Q: The target is prefoldin subunit 6 from Pneumocystis: MSLESKLEKKLNSQLQENKLVQKEFSILENEAVIYKLTGPVLVKQEKSEAILNVEKRLEYIETEIKRLETQIKKHNKTLEEQKLDITKLQNQL

The starting nanobody, numbered sequentially along its chain, is: DVQLQESGGGLVQAGGSLRLSCAASGSWSDFPKKGWWRQAPGKEREFVARILVGGIAILADSVKGRFTISIDSAENTLALQMNRLKPEDTAVYYCFAERSSSYWGQGTQVTVSS

Predicted starting complex, target first:
Amino acid sequence: MSLESKLEKKLNSQLQENKLVQKEFSILENEAVIYKLTGPVLVKQEKSEAILNVEKRLEYIETEIKRLETQIKKHNKTLEEQKLDITKLQNQL
Amino acid sequence: DVQLQESGGGLVQAGGSLRLSCAASGSWSDFPKKGWWRQAPGKEREFVARILVGGIAILADSVKGRFTISIDSAENTLALQMNRLKPEDTAVYYCFAERSSSYWGQGTQVTVSS
Repeated sequence: MSLESKLEKKLNSQLQENKLVQKEFSILENEAVIYKLTGPVLVKQEKSEAILNVEKRLEYIETEIKRLETQIKKHNKTLEEQKLDITKLQNQL
Repeated sequence: DVQLQESGGGLVQAGGSLRLSCAASGSWSDFPKKGWWRQAPGKEREFVARILVGGIAILADSVKGRFTISIDSAENTLALQMNRLKPEDTAVYYCFAERSSSYWGQGTQVTVSS
């Protein structure tokens, strides 16, 4: 498995984990209080800010996945062109 | 499978403190959702606190300001610090971890005497 393929699997896992957080916010009880764990300290976080932060994180992860898929396609195209060039050189001998 | 084991329960006077710990056979970082639930005799199991990926912590209103949830990555333990305990906090406390499946500990008894 290529390094690019391993990175893509990691990013997809992170995507699914952050979608879980988004789902949790959508079903959150009115009485529940949201905190951010910063080192050993819990800092209260406003629900609307927490929702926005998760949404921005999801957008970032999706963008990185798309960028990586584009790079994988370009790499595969280059490899295919190199195989054709090698075959062409072999035929000139 | 992941195995979870709670510790730190016991008998404490009202107003006192206890710290519960949960050891996991795998890394806590592998679970996007983890935390604590409790069940008092004759009652349904009740949410207490959970941590999600990204360090988002959610606490039940009944324990906010008194309980703190944390993860010690060096010791790989999930902890629940319980302060200013009340008799109504008496329950069996369960840790849980969730990814594709849910995993639960066996529970630890916390008894708060008046």

A: All structures and binding changes here are computed, and none is confirmed by measurement.

Q: Binder Ser29 to Leu, in CDR1: keep or toss?

A: Toss; predicted binding worsens. Neither the starting design nor this one has a reliably modelled placement on the target, so contacts cannot explain the loss.

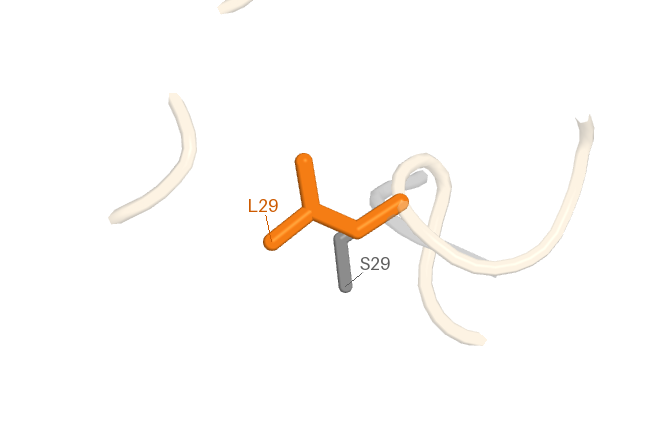
Ser29 to Leu, with no target residue near enough to draw; close-ups show the old side chain in gray, the new in orange and target residues in blue. The close-ups each come from a single predicted structure, whose polar contacts are dashed; a bond that most other predictions lack is treated as absent in the text.

Q: Can you tell me whether binder Lys33 to Phe, also in CDR1, damages the interface?

A: Yes, predicted binding suffers. An aromatic ring replaces a flexible, charged chain, but the placement remains too uncertain to say why that hurts. The starting design stays the incumbent.

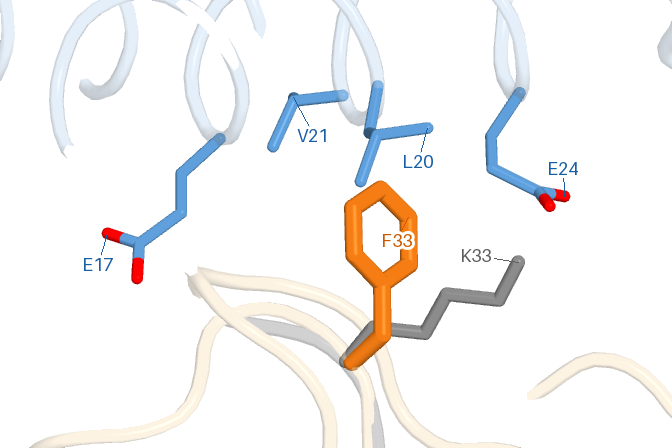
Lys33 to Phe, the old binder laid onto the new pose, with target Glu17, Leu20, Val21 and Glu24.

Q: Is the Gly55 to Asp design, changed in CDR2, likely to gain or lose affinity?

A: It is predicted to gain, and becomes the incumbent. A credible pose emerges, with Asp55 against the target's strand residues Lys36 and Leu37 and a backbone-to-backbone hydrogen bond to Leu37. That bond needs no particular side chain, so replacing flexible glycine may help by steadying the loop beside the strand.

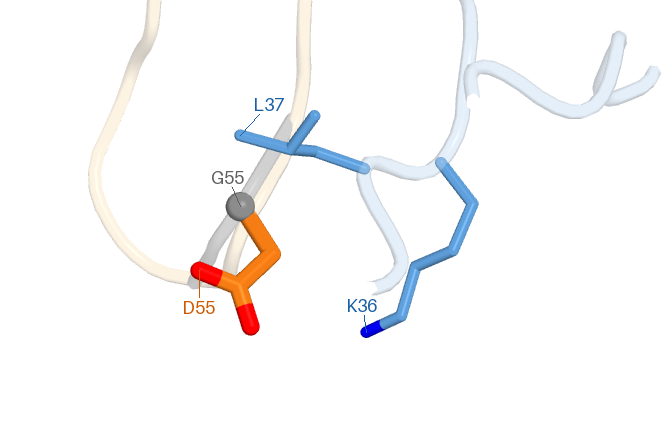
Gly55 to Asp, with target Lys36 and Leu37.

Q: Suppose CDR2's Val53 goes to Phe. What happens to binding?

A: Predicted binding drops sharply. Val53 rests against Glu17 on the target's helix, and with Phe the model cannot place the binder reliably. The ring is probably too large for the space. Val53 stays.

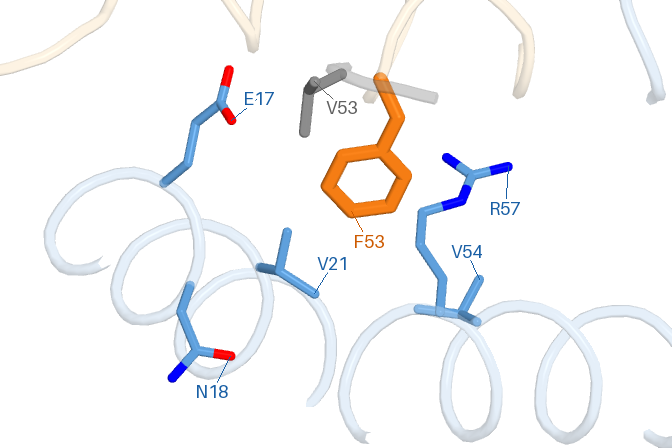
Val53 to Phe, with target Glu17, Asn18, Val21, Val54 and Arg57.

Q: Binder Asp55 to Asn: keep or toss?

A: Either; predicted binding is about the same, so the incumbent retains Asp. Asn preserves the backbone hydrogen bond and packing with target Leu37 but gives up the contact with Lys36. The negative charge therefore seems unnecessary, even beside a lysine.

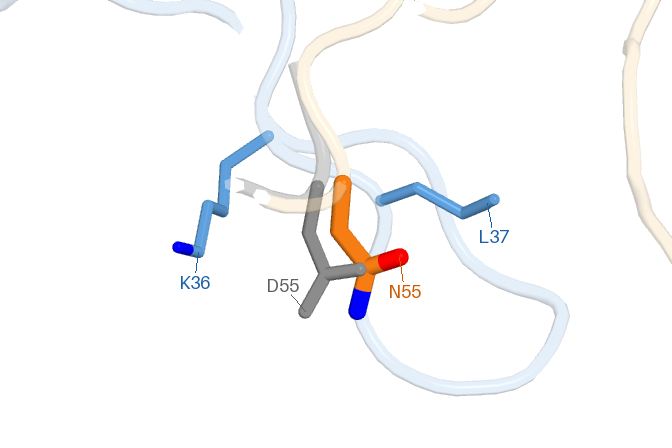
Asp55 to Asn, with target Lys36 and Leu37.

Q: Does Ile56 to Leu, in CDR2, damage the interface?

A: Yes, predicted binding suffers badly. Ile56 sits against Phe25 on the target's helix, while the Leu design has no dependable pose. The two side chains are equally large and similarly hydrophobic but branch at different carbons, which suggests that shape matters here. Ile56 stays.

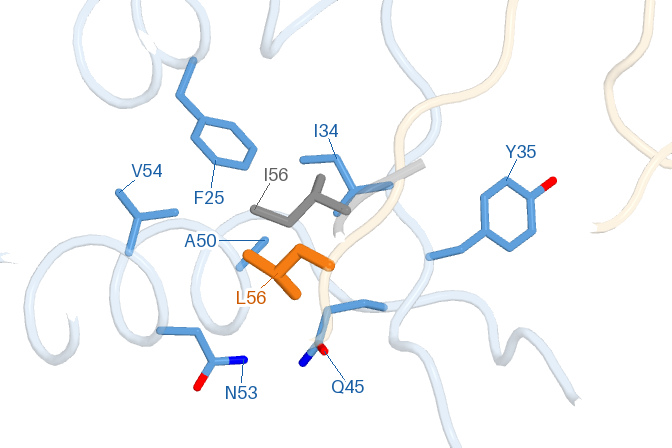
Ile56 to Leu, with target residues including Phe25, Ile34 and Tyr35.

Q: Assess whether Ile58 to Asn, further along CDR2, gains or loses affinity.

A: It is expected to lose a great deal. Ile58 meets Leu28 in a target loop, and with Asn the docking becomes uncertain. A polar amide is probably a poor substitute in this hydrophobic pairing, so the incumbent stands.

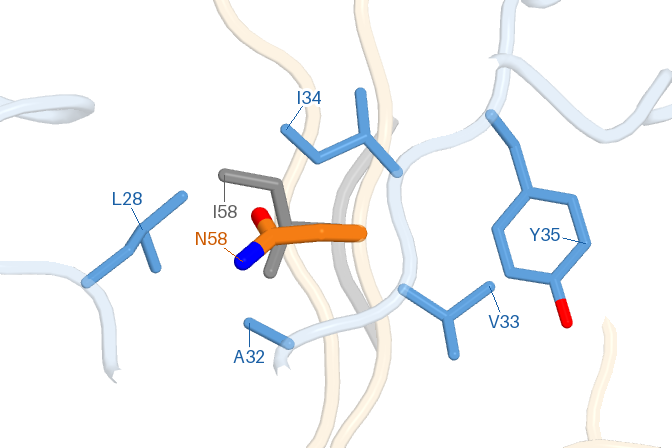
Ile58 to Asn, with target Leu28, Ala32, Val33, Ile34 and Tyr35.

Q: What happens to binding if the binder's Ile56 becomes Val?

A: Predicted binding decreases, so Ile stays. Val still touches target Phe25, but binder Gly54 loses its backbone hydrogen bond to target Lys36, and binder Asp55 loses contact with that same lysine. Val branches like Ile and may preserve the pose for that reason, while being a carbon too short to seat the loop as well.

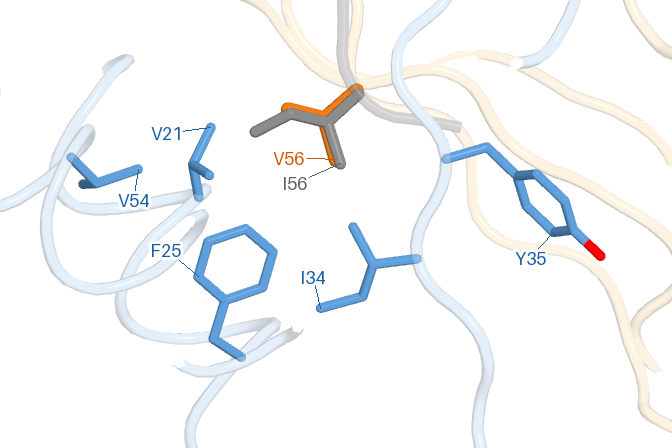
Ile56 to Val, with target Val21, Phe25, Ile34, Tyr35 and Val54.

Q: Binder Lys33 to Tyr: keep or toss?

A: Toss; predicted binding is much worse. In the incumbent, Lys33 lies against Glu24 of the target helix and forms a salt bridge with it. Tyr leaves no trustworthy pose. Lost charge or added bulk could be responsible, and this design cannot separate them.

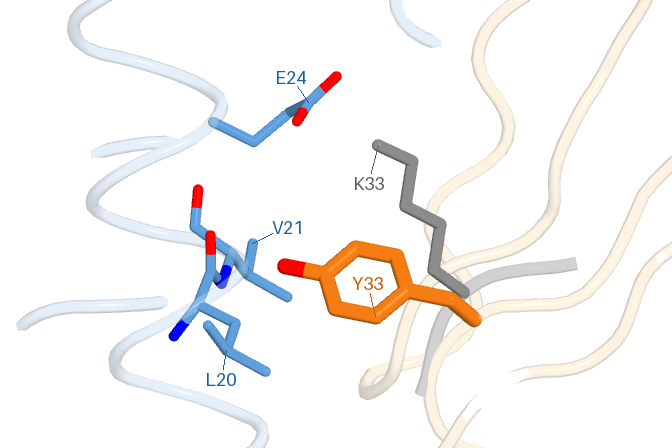
Lys33 to Tyr, with target Leu20, Val21 and Glu24.

Q: Can you tell me whether CDR2's Leu52 to His harms the interface?

A: Yes, it is predicted to do severe harm, and Leu stays. Leu52 lies across Val21 and Glu24 of the target helix, whereas the His design cannot be placed with confidence. A flat, polar ring likely fits that surface less well than a branched hydrocarbon.

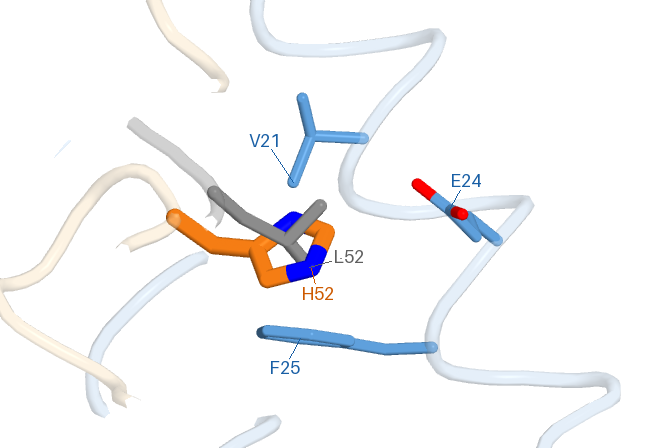
Leu52 to His, with target Val21, Glu24 and Phe25.

Q: Is Pro32 to Lys, in CDR1, likely to gain or lose affinity?

A: It is predicted to gain, and this design becomes the incumbent. Pro32 touches target Glu17 and Leu20, and Lys32 only Leu20, so the local contacts don't explain it. Elsewhere, the binder's framework Phe47 now packs against target Glu29, and its CDR2 Arg50 forms a salt bridge with that glutamate. Removing proline may let the binder settle differently. The gain comes even though binder Gly54 and Asp55 lose their contacts with target Lys36, and binder Lys64 approaches the like-charged target Lys44.

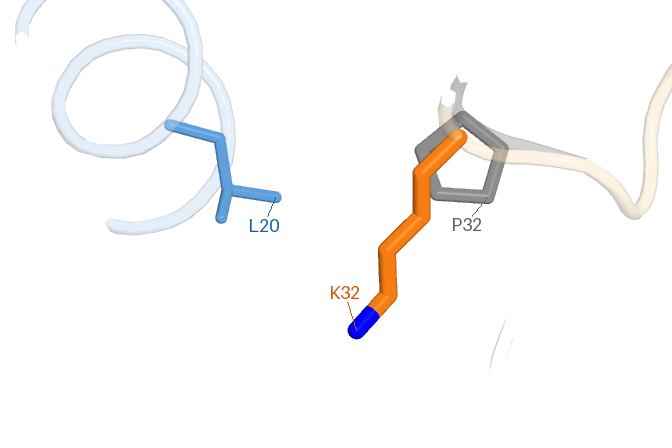
Pro32 to Lys, the old binder laid onto the new pose, with target Leu20.

Q: Suppose Ile56 to Val is made in this new incumbent. What happens to binding?

A: Predicted binding decreases again. Ile56 now spans target Val21 and Phe25, and Val reaches only Phe25. Losing in both backgrounds suggests that the extra carbon provides useful packing, and Ile stays.

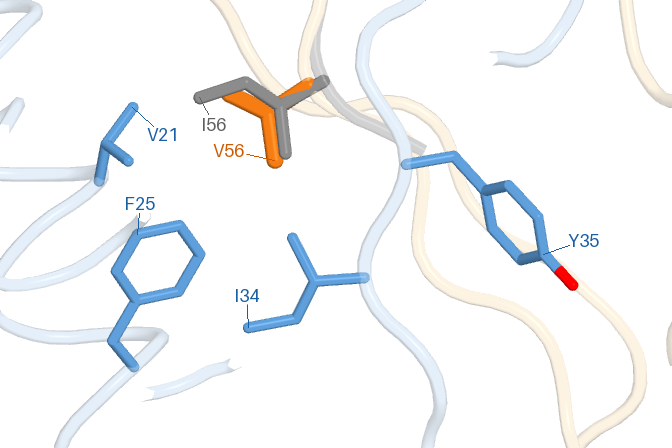
Ile56 to Val, with target Val21, Phe25, Ile34 and Tyr35.

Q: Binder Lys33 to Val: keep or toss?

A: Either; predicted binding hardly changes, and the incumbent keeps Lys. Val gives up the salt bridge to target Glu24 and only grazes Leu20 and Glu24. The bridge thus looks dispensable in this background, making bulk the likelier trouble with Phe and Tyr.

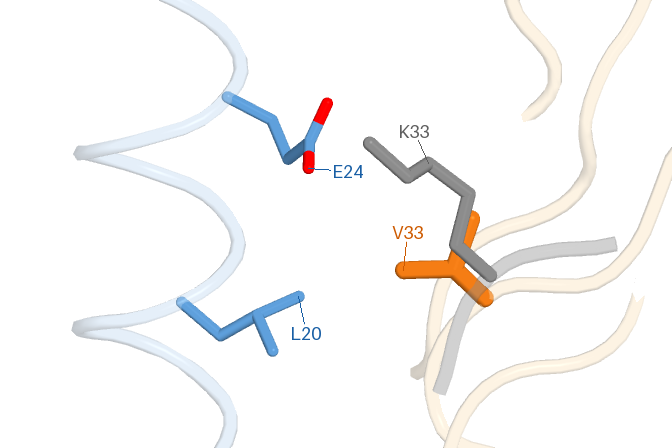
Lys33 to Val, with target Leu20 and Glu24.

Q: Does binder Ile56 to Asp damage the interface?

A: Yes, predicted binding suffers heavily, so Ile remains. Its packing against target Val21 and Phe25 gives way to an unreliable pose. Asp probably both underfills the site and forces a carboxylate to shed water among nonpolar neighbours.

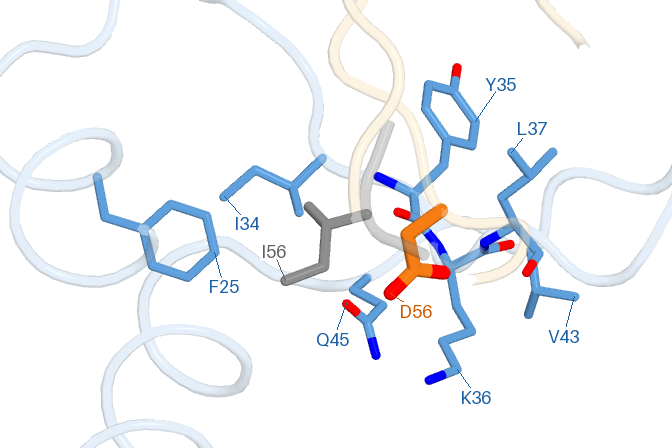
Ile56 to Asp, the variant laid onto the earlier design's pose, with target residues including Phe25, Ile34, Tyr35 and Leu37.

Q: Assess whether Leu59 to Glu, in CDR2, gains or loses affinity.

A: It is expected to lose substantially, and is not kept. Leu59 makes a backbone hydrogen bond with target Val33 and lies against Tyr35 and Leu42, all in strands. Glu retains the bond and the Tyr35 contact but loses Leu42. Binder Lys64 also moves clear of target Lys44, yet that relief apparently cannot offset putting a charge on a hydrophobic patch.

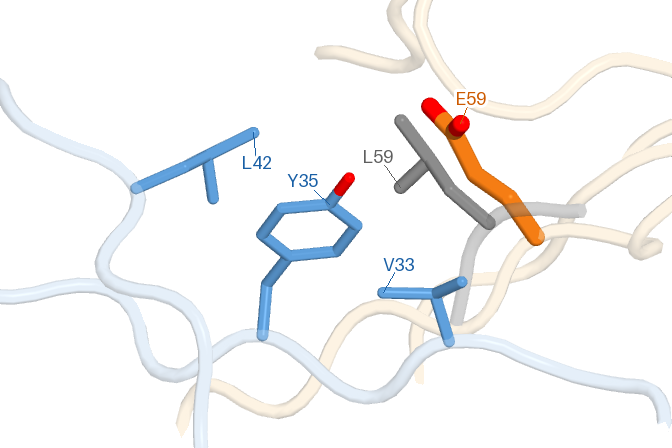
Leu59 to Glu, with target Val33, Tyr35 and Leu42.

Q: What happens to binding with binder Val53 to Pro?

A: Predicted binding increases, giving a new incumbent. Pro keeps Val's contact with target Glu17 and adds Val21. Next door, binder Gly54 regains its backbone hydrogen bond to target Lys36, and the like-charge approach between binder Lys64 and target Lys44 disappears. The compact ring plausibly fits the helix while holding the loop in a useful shape.

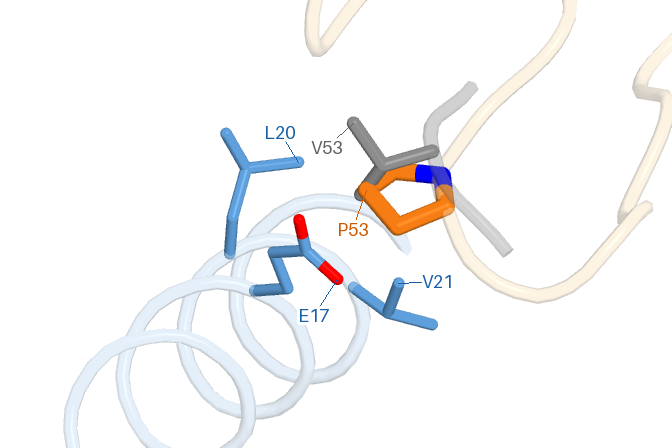
Val53 to Pro, with target Glu17, Leu20 and Val21.

Q: Binder Pro53 to Trp: keep or toss?

A: Toss; predicted binding worsens greatly. Pro53 nestles against target Glu17 and Val21, but Trp leaves the binder without a dependable placement. Together with the Phe design, this suggests there is no room for a large aromatic ring.

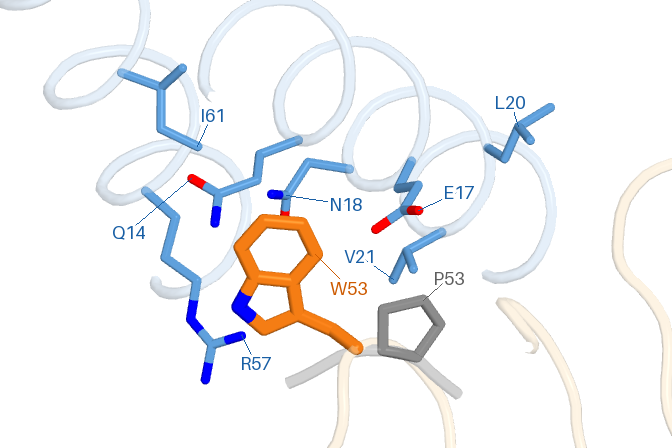
Pro53 to Trp, with target residues including Glu17, Asn18, Leu20 and Val21.

Q: Which design is best overall?

A: The one combining Gly55 to Asp, Pro32 to Lys and Val53 to Pro. It has a confidently modelled interface and is predicted to bind far better than the starting nanobody.

Its sequence is: DVQLQESGGGLVQAGGSLRLSCAASGSWSDFKKKGWWRQAPGKEREFVARILPGDIAILADSVKGRFTISIDSAENTLALQMNRLKPEDTAVYYCFAERSSSYWGQGTQVTVSS

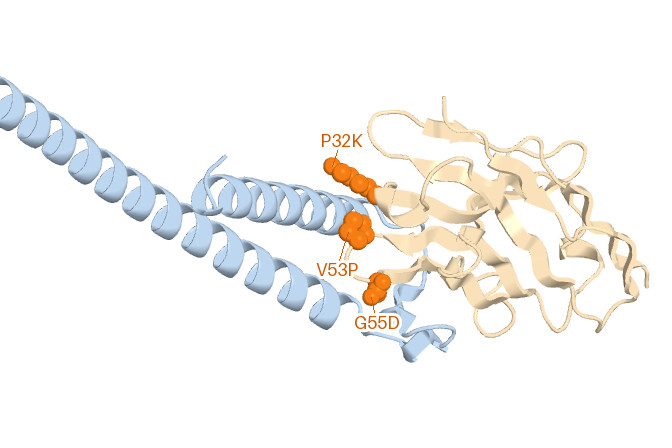
The whole final complex, with the target pale blue, the binder pale orange and side chains that differ from the start as orange spheres.

Q: What does this target want from a binder?

A: The predictions favor a CDR2 that pairs with the target's strand while packing against its helix. The backbones of binder Gly54, Asp55, Ala57 and Leu59 hydrogen-bond to target Lys36, Leu37, Tyr35 and Val33, respectively. At binder position 55, Asp does better than Gly, and Asn serves about as well as Asp.

The most sensitive side chains are nonpolar and appear closely fitted. The predictions favor compact Pro53 against target Glu17 and Val21, Ile56 against Val21 and Phe25, Ile58 against Leu28, and Leu59 against Tyr35 and Leu42, with Leu52 beside Glu24. In CDR1, they prefer Lys to Pro at 32, probably for an indirect reason, and accept Lys or Val at 33. Binder Arg50 forms modelled salt bridges with target Glu24 and Glu29, though no mutation tests their worth.

On the binder, the predictions argue against aromatic rings at 33 and 53, and against polar or charged replacements at 52, 56, 58 and 59. At 56 they disfavor even Leu and Val, so this site appears to want the particular shape of isoleucine.